Minibinder edits against an alphaproteobacterial NUDIX hydrolase

Target, a NUDIX hydrolase from Alphaproteobacteria: MVNRLSLGDSDGDQRQEDESIAKQQSKSGTVRVQYGALPYRRNEAGEVEVLLLTSRTRRRWIIPKGWPIKGLKPAKSAAREAFEEAGVRGVISGKPLGRFTYNKLLDEDGRAVICEVTVFSLTVKRQLKVWPEVEQRETRWVAASEAGALTDEDGLRPILEAFSVKMEAKRKLVPKQRAEEAKVSE

Starting minibinder: HKLTPEEKKAKDKFEFKVYKMILKNLGEELGEVTEGKLDLEKDEYKALKNLLKRIYKAVGDLSEKNRKELRGMVNSNMKIVDKYIKKEEAKEQ

Folding the sequences together gives this model.
């Protein structure tokens, strides 16, 4: 007889939890708050890579993000989500890179809420081999310059593109690299 | 819903490999914690504990031999995680 394999039970549990959290946060109206982390590192050539991961249900390329965590400031909440979803640890900036919105489907009735995600950069010191959601999501390190084209979130794309430009400009301001570039320019 | 004997045997072999690799890698990382090379926060240990609980439940439908081996590995990792949760709780006094 046919197997009835379908979505995992974690997707069903997440939907109900999402609805409860969204209702608590919607006291002022229609927009819900989330915090996200943009994990980044530099490779051996000094190039910036960022981490993208798949969403659980639709397998869209996004960054780690989630609802505010009780007792944590916004940036720390984003860092916790990055640990739980992608196993990354490091230093989170308290200064936002930007914000984007997306529509989050809550249930089968077609209800959706607009979520506004505030994004913080996370300088990654280490990615663990095993983390809480290791079996639930695919993670991928990609060049920062390519991440905008890979993400499935239109609102995230400008943030990724601006971040790539900003980090390349910072690389050129490092004194050692400026000295070496001046030698080559002869 | 009902797997053939061959399908059940293949599923058992595959899941055993996957869970064993996860538990081995976690054991190596917890070894780094005990060596002082990795320092996690209490809530991070608690999140890893929840992963271990989920694995313990998930392997329940495997063959007896594979289930016992994987649950032994879960228990070994859990012992370390519980030790460090208690250590972090003591720091909060």
């Amino acid at each position: 007889m046919v197997n009835r394999l379908s979505l995992g039970d974690s997707d069903g549990d997440q939907r109900q939890e999402d609805e409860s959290i969204a209702k608590q946060q919607s006291k002022s109206g229609t927009v819900r708050v989330q915090y996200g982390a943009l994990p980044y590192r530099r490779n051996e050539a000094g190039e910036v890579e960022v981490l993208l991961l798949t969403s659980r249900t639709r397998r869209r390329w996004i960054i780690p993000k989630g609802w505010p965590i009780k007792g944590l400031k916004p940036a720390k909440s984003a860092a916790r989500e990055a640990f739980e979803e992608a196993g990354v640890r490091g230093v989170i900036s308290g200064k936002p890179l930007g914000r984007f919105t997306y529509n989050k489907l809550l249930d089968e009735d077609g209800r959706a809420v607009i979520c506004e995600v505030t994004v913080f950069s996370l300088t990654v010191k280490r990615q663990l081999k095993v983390w809480p959601e290791v079996e639930q999501r695919e993670t991928r390190w990609v060049a920062a310059s390519e991440a905008g084209a890979l993400t499935d979130e239109d609102g995230l794309r400008p943030i990724l593109e601006a971040f790539s430009v900003k980090m390349e400009a910072k690389r050129k301001l490092v004194p050692k690299q400026r000295a070496e570039e001046a030698k080559v320019s002869e | 819903h009902k797997l053939t004997p061959e399908e059940k045997k293949a599923k058992d072999k595959f899941e055993f490999k996957v869970y064993k690799m996860i538990l081995k890698n976690l054991g190596e990382e917890l070894g780094e914690v005990t060596e002082g090379k990795l320092d996690l926060e209490k809530d991070e240990y608690k999140a890893l504990k929840n992963l271990l609980k989920r694995i313990y439940k998930a392997v329940g439908d495997l063959s007896e031999k594979n289930r016992k081996e994987l649950r032994g590995m879960v228990n070994s990792n859990m012992k370390i995680v519980d030790k460090y949760i208690k250590k972090e709780e003591a720091k909060e006094q």

All structures and outcomes described here came from computational prediction, and none was measured in an experiment.

The first mutant was K2→T + L26→K. The binder's K2, in a loop, had no lasting contact with the target, while L26, in helix 1, packed against target V130. Predicted binding was sharply reduced, and the starting design remained the current lead. The mutant could not be placed reliably on the target. A charged lysine against nonpolar valine seemed the likelier cause, though the two edits were not separated.

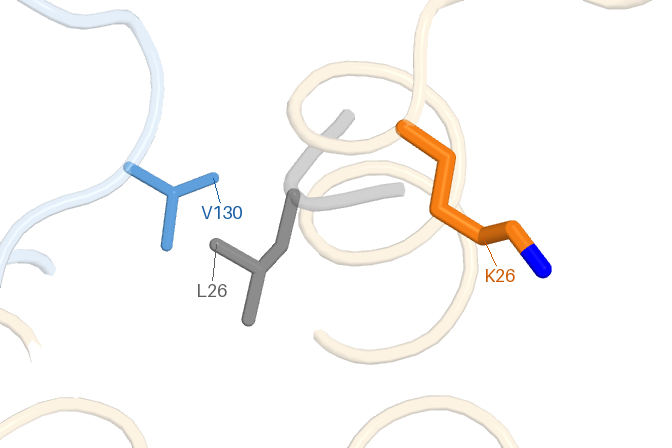
L26→K overlaid on the earlier design's pose near target V130, with the old side chain in gray, the new one in orange and target residues in blue. Throughout, dashed lines are the polar contacts of just the one model drawn; the text counts only contacts that most of the models share.

Next came R54→L in helix 2, where the binder's arginine hydrogen-bonded to the backbone of target P132 and formed a salt bridge with E135. This greatly reduced predicted binding and was dropped. No dependable binding arrangement emerged, probably because a leucine side chain can neither donate a hydrogen bond nor pair with an acid.

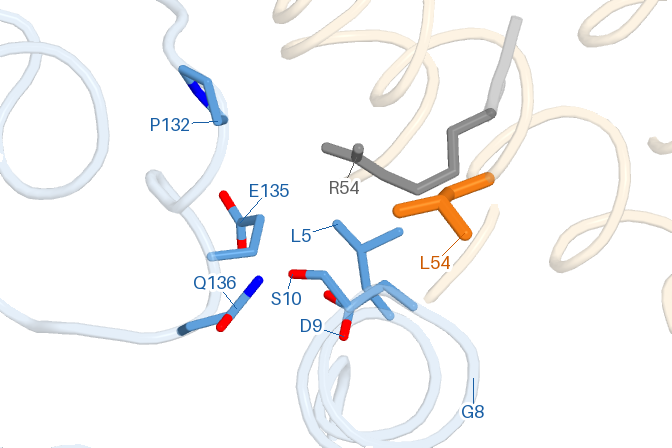
R54→L with target L5, P132, E135 and neighboring residues.

E44→V replaced a helix 2 glutamate that lay against target F83 and formed a salt bridge with R89. Predicted binding fell steeply, so E44 stayed. The mutant's placement was uncertain. Valine is short, nonpolar and branched close to the backbone, so it may have been unable to reach across F83 and R89, and it is also less suited to a helix.

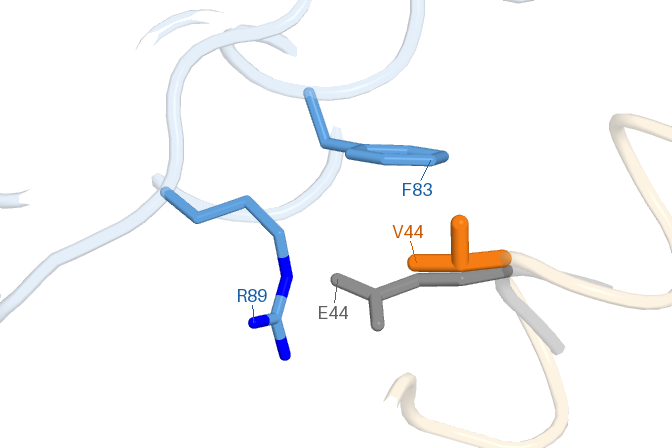
E44→V overlaid on the earlier design's pose, beside target F83 and R89.

E29→D shortened an acidic side chain in helix 1. The glutamate packed against target L128 and K129 and hydrogen-bonded to the backbone of K129 and V130. Predicted binding was improved, and this mutant became the current lead. Aspartate made the same contacts, so they did not explain the gain. Possibly the shorter, less flexible side chain held the same bonds with less loss of freedom.

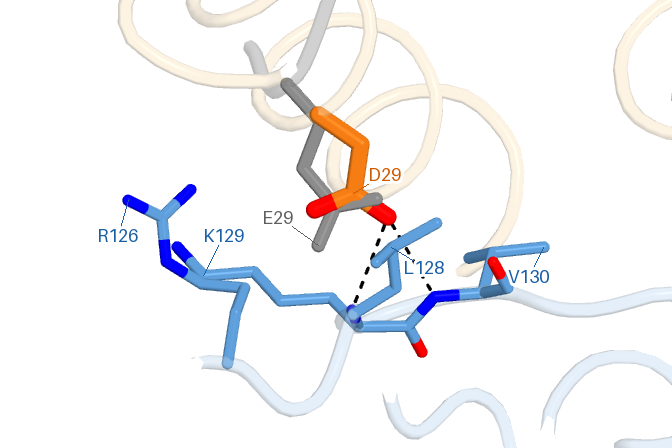
E29→D with target R126, L128, K129 and V130.

L26→I + L51→R changed a leucine in each helix. The binder's L26 rested on target V130, and L51 only grazed L7, V130, W131 and P132. The pair left predicted binding much reduced and was discarded. No reliable complex was modelled. Arginine may have brought a charge into largely nonpolar surroundings, or isoleucine's different branching may have spoiled the fit, but this mutant could not tell these apart.

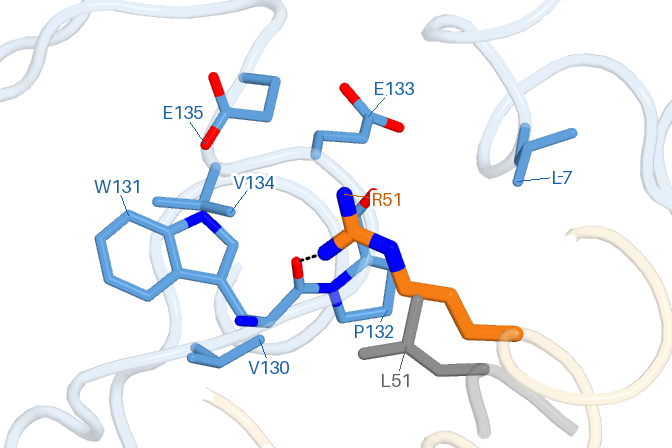
L51→R with target L7 and the stretch from V130 to E135.

In K37→I + L48→M, the binder's loop residue K37 had no persistent target contact, and L48 in helix 2 lightly brushed target V130, W131 and P132. The result was a large reduction in predicted binding, and neither edit was kept. The model found no convincing placement. Such faint original contacts did not account for the loss, which could have come from either edit, perhaps through the binder's own fold.

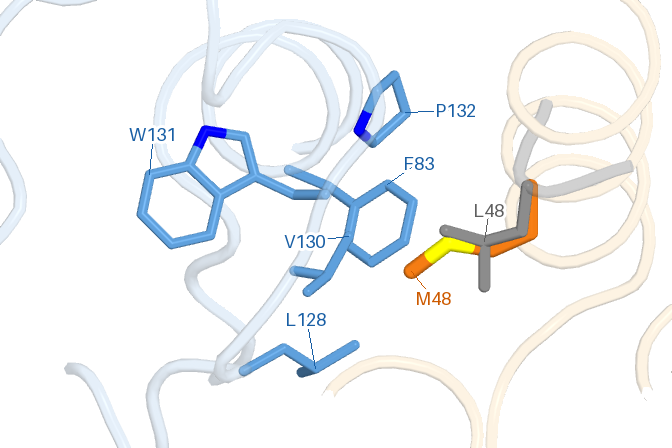
L48→M with target F83, L128, V130, W131 and P132.

Y19→F removed the hydroxyl from a helix 1 ring that packed against target L5 and L7. With predicted binding improved, the mutant took over as the current lead, carrying D29 with it. F19 now lay against target V2 and L5. The binder's E15 and E41 gained salt bridges to target R4 and K76 respectively, while its V18 left L5 and its K11 came near the like-charged R4. A nonpolar ring plausibly suited valine and leucine, but with so much shifting, the gain could not be pinned on the ring's own contacts.

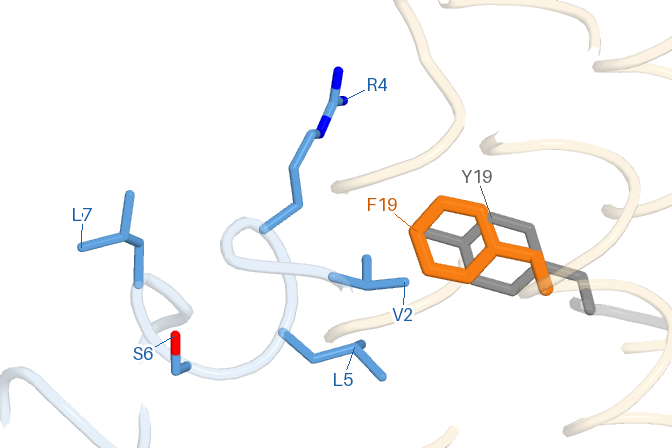
Y19→F with target V2, R4, L5, S6 and L7.

L26→R returned to the helix 1 leucine that sat on target V130. Predicted binding was heavily reduced, and the leucine was retained. No trustworthy complex was obtained. As a lone edit, this supported the inference from the lysine mutant that a long, positively charged side chain was a poor partner for V130.

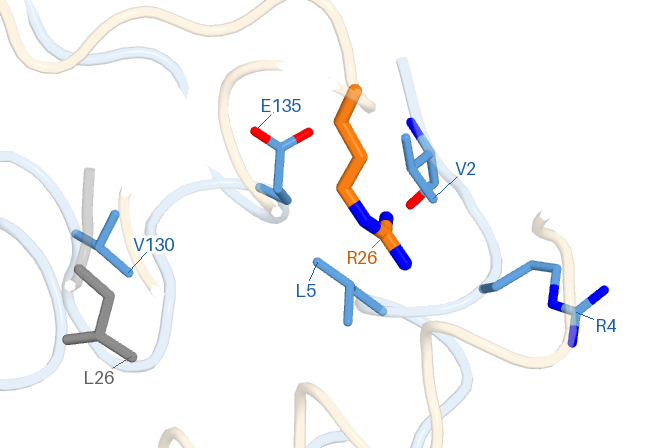
L26→R overlaid on the earlier design's pose, with target V2, R4, L5, V130 and E135.

N25→R + D43→W followed. The binder's N25 in helix 1 packed against target K129, and D43 in helix 2 lay against target R80 and formed a salt bridge with it. Together the edits improved predicted binding, and both passed into the current lead. R25 still touched K129, while W43 covered R80 and F83. The binder's I55 also reached target L5, and its E41 lost the bridge to K76. Tryptophan's broad ring can pack against both an arginine and another aromatic ring, which may have outweighed the lost charge pairs, but neither edit was tested alone.

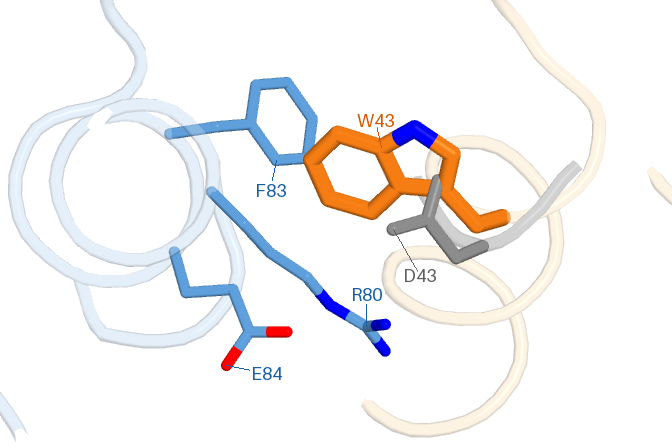
D43→W with target R80, F83 and E84.

L26→M put methionine in place of the helix 1 leucine facing target V130. Predicted binding was essentially unchanged, and the current lead kept L26. Methionine packed against the same valine. Set beside the lysine and arginine mutants, this suggested that the position could accept a longer side chain if it stayed nonpolar.

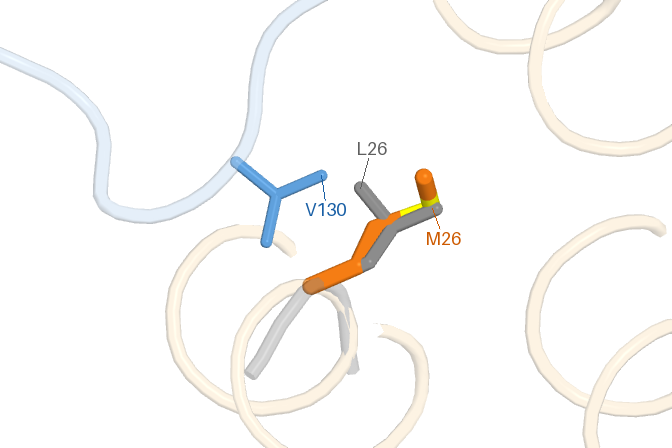
L26→M beside target V130.

E44→H altered the helix 2 glutamate that by now packed against both target F83 and R89 and still formed a salt bridge with R89. Predicted binding held about level, and the edit was not adopted. Histidine kept the packing without the bridge. The binder's L40 gained contact with target L128, and its A47 and L48 with F83. The bridge therefore seemed dispensable in this background, and histidine's greater reach and polarity may have been what valine lacked.

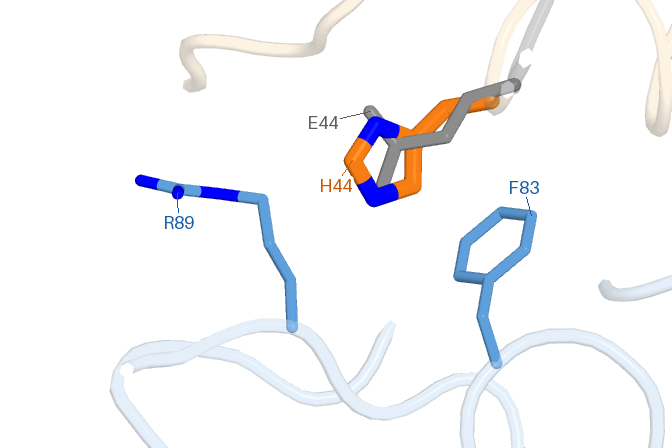
E44→H with target F83 and R89.

D29→A + L38→Y changed two residues facing the same part of the target. In helix 1, D29 packed against target L128 and K129 and hydrogen-bonded to the backbone of K129 and V130, while the binder's loop residue L38 rested on R126 and L128. Predicted binding was far lower, so the current lead stood. The mutant had no well-defined position on the target. Alanine's side chain cannot make those hydrogen bonds, and tyrosine may have been too bulky, so either edit could have been responsible.

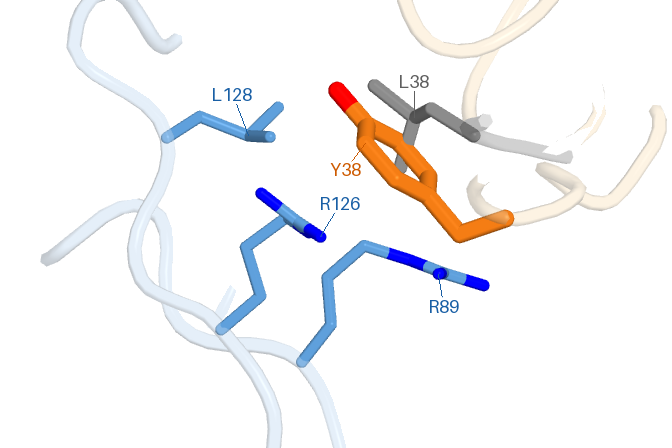
L38→Y with target R89, R126 and L128.

D61→Q neutralized a binder loop aspartate that formed a salt bridge with target R4. There was little change in predicted binding, and D61 was kept. Glutamine made no stable target contact. The binder's E15 also lost its bridge to R4, but K11 no longer sat near that like charge. Its V18 moved from target V2 to L5, and its F14 met target N3. These exchanges may have roughly cancelled.

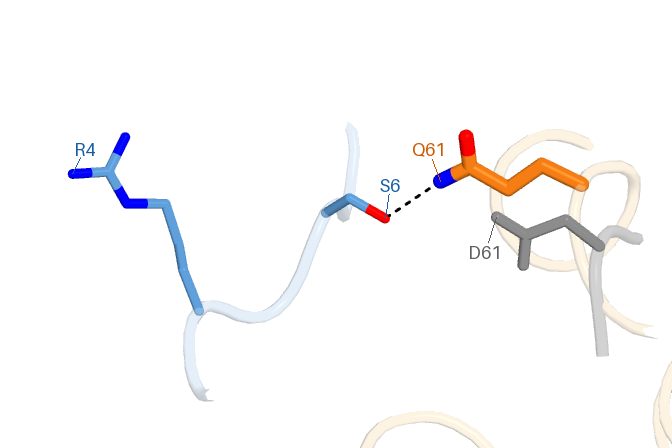
D61→Q with target R4 and S6.

D61→E lengthened the same loop residue, the partner of target R4, while preserving its charge. Again predicted binding was about the same, and the current lead did not change. Glutamate held no consistent contact. The binder's V18 gained target L5, while its R54 and I55 lost their contacts with L5 and its F19 left V2. Both mutants at position 61 suggested that its bridge to R4 contributed little overall.

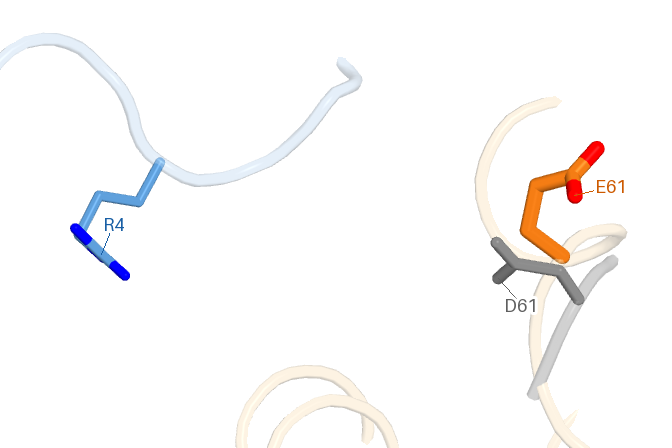
D61→E beside target R4.

I55→M swapped a helix 2 isoleucine that packed against target L5. Predicted binding scarcely moved, and the edit was set aside. Methionine only skimmed target L7, which the binder's F19 now also contacted. The binder's K11 and E15 no longer engaged R4, and its V18 left V2. The target's N-terminal segment seemed able to settle in several comparable ways.

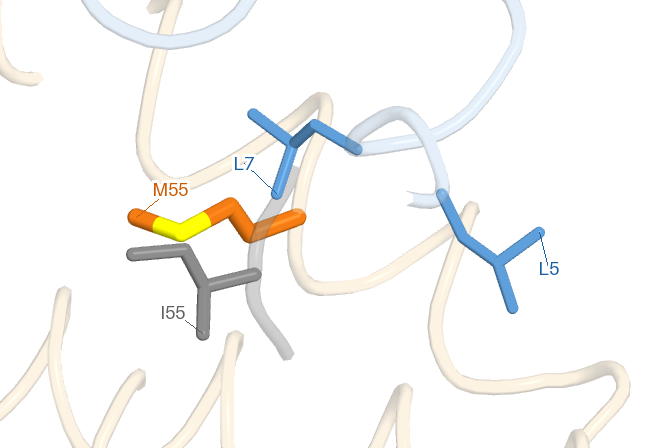
I55→M with target L5 and L7.

L51→R was then made alone, at the helix 2 leucine that now packed against target P132. A large drop in predicted binding followed, and L51 stayed. The complex could not be modelled with confidence, probably because a bulky, charged group fitted poorly beside proline and its nonpolar neighbors. This edit might thus have been enough to explain the earlier L26→I + L51→R result, leaving the effect of isoleucine at position 26 unknown.

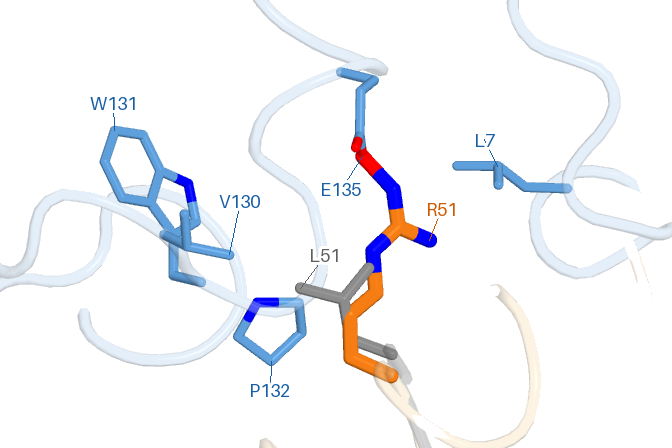
L51→R with target L7, V130, W131, P132 and E135.

E32→D shortened the helix 1 glutamate that formed a salt bridge with target R126. It left predicted binding effectively unchanged and was not carried forward. Aspartate preserved the bridge, and the binder's E28 gained packing against target K129. Either acid was apparently long enough to reach the flexible arginine.

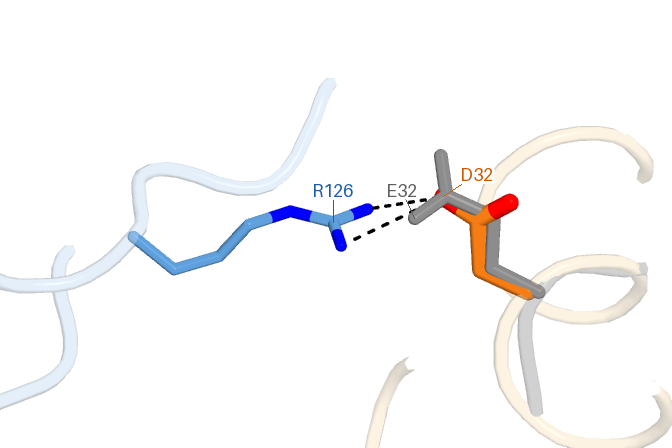
E32→D beside target R126.

F19→Y restored the hydroxyl to the helix 1 ring that lay against target V2 and L5. Predicted binding stayed much as it was, and the current lead retained F19. Tyrosine went back to L5 and L7. The binder's F14 met target R4 and its V18 shifted from V2 to L5, while K11 and E15 lost their interactions with R4. The reversal did not undo the earlier gain, so any advantage of phenylalanine appeared modest or dependent on the rest of the design.

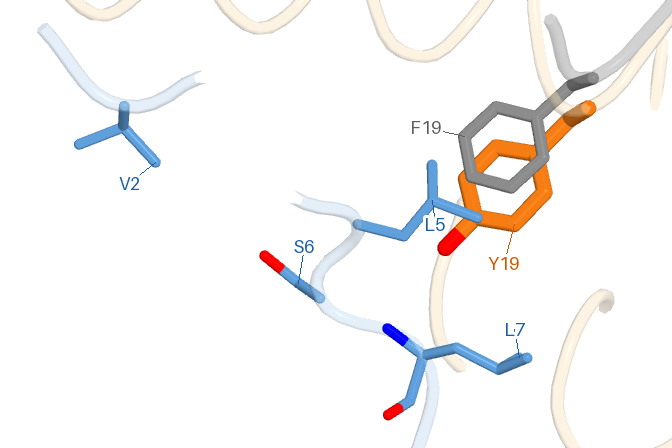
F19→Y with target V2, L5, S6 and L7.

The best design overall was the one reached with N25→R + D43→W, which also carried E29→D and Y19→F. Its predicted binding was greatly improved over the start, and its interface was modelled with confidence.

Final minibinder: HKLTPEEKKAKDKFEFKVFKMILKRLGEDLGEVTEGKLDLEKWEYKALKNLLKRIYKAVGDLSEKNRKELRGMVNSNMKIVDKYIKKEEAKEQ

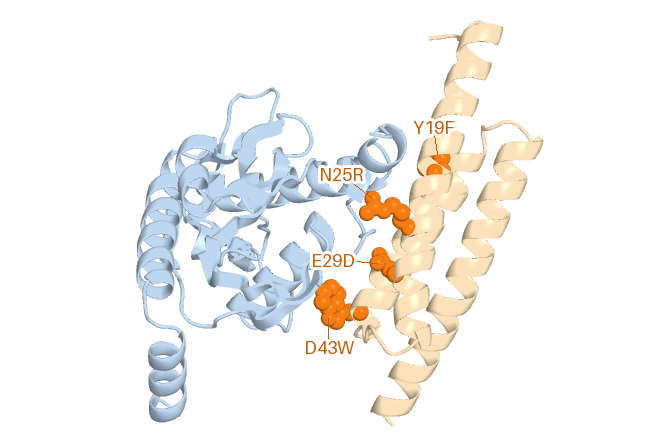
The whole final complex, with the target in pale blue, the binder in pale orange and side chains that differ from the start as orange spheres.

The predictions favored a binder that combined nonpolar packing with backbone hydrogen bonds along the target's L128 to P132 loop. Binder position 26 called for leucine or methionine against V130, and position 51 for leucine against P132. Arginine at either position was strongly disfavored. Aspartate was preferred to glutamate at position 29, bonding to the backbone of target K129 and V130. Position 54 favored arginine, which bonded to the backbone of target L5 and P132 in the final model, over leucine.

Around target R80, F83 and R89, the predictions favored tryptophan at binder position 43, tested only together with arginine at 25, and glutamate or histidine at 44, where valine was best avoided. Either acid served at position 32 opposite target R126. The target's N-terminal segment was more forgiving, accepting either aromatic ring tried at binder position 19, isoleucine or methionine at 55, and loss of the salt bridge at 61. The pairs K37→I + L48→M and D29→A + L38→Y were both strongly disfavored in prediction, though the responsible edit in each remained unknown.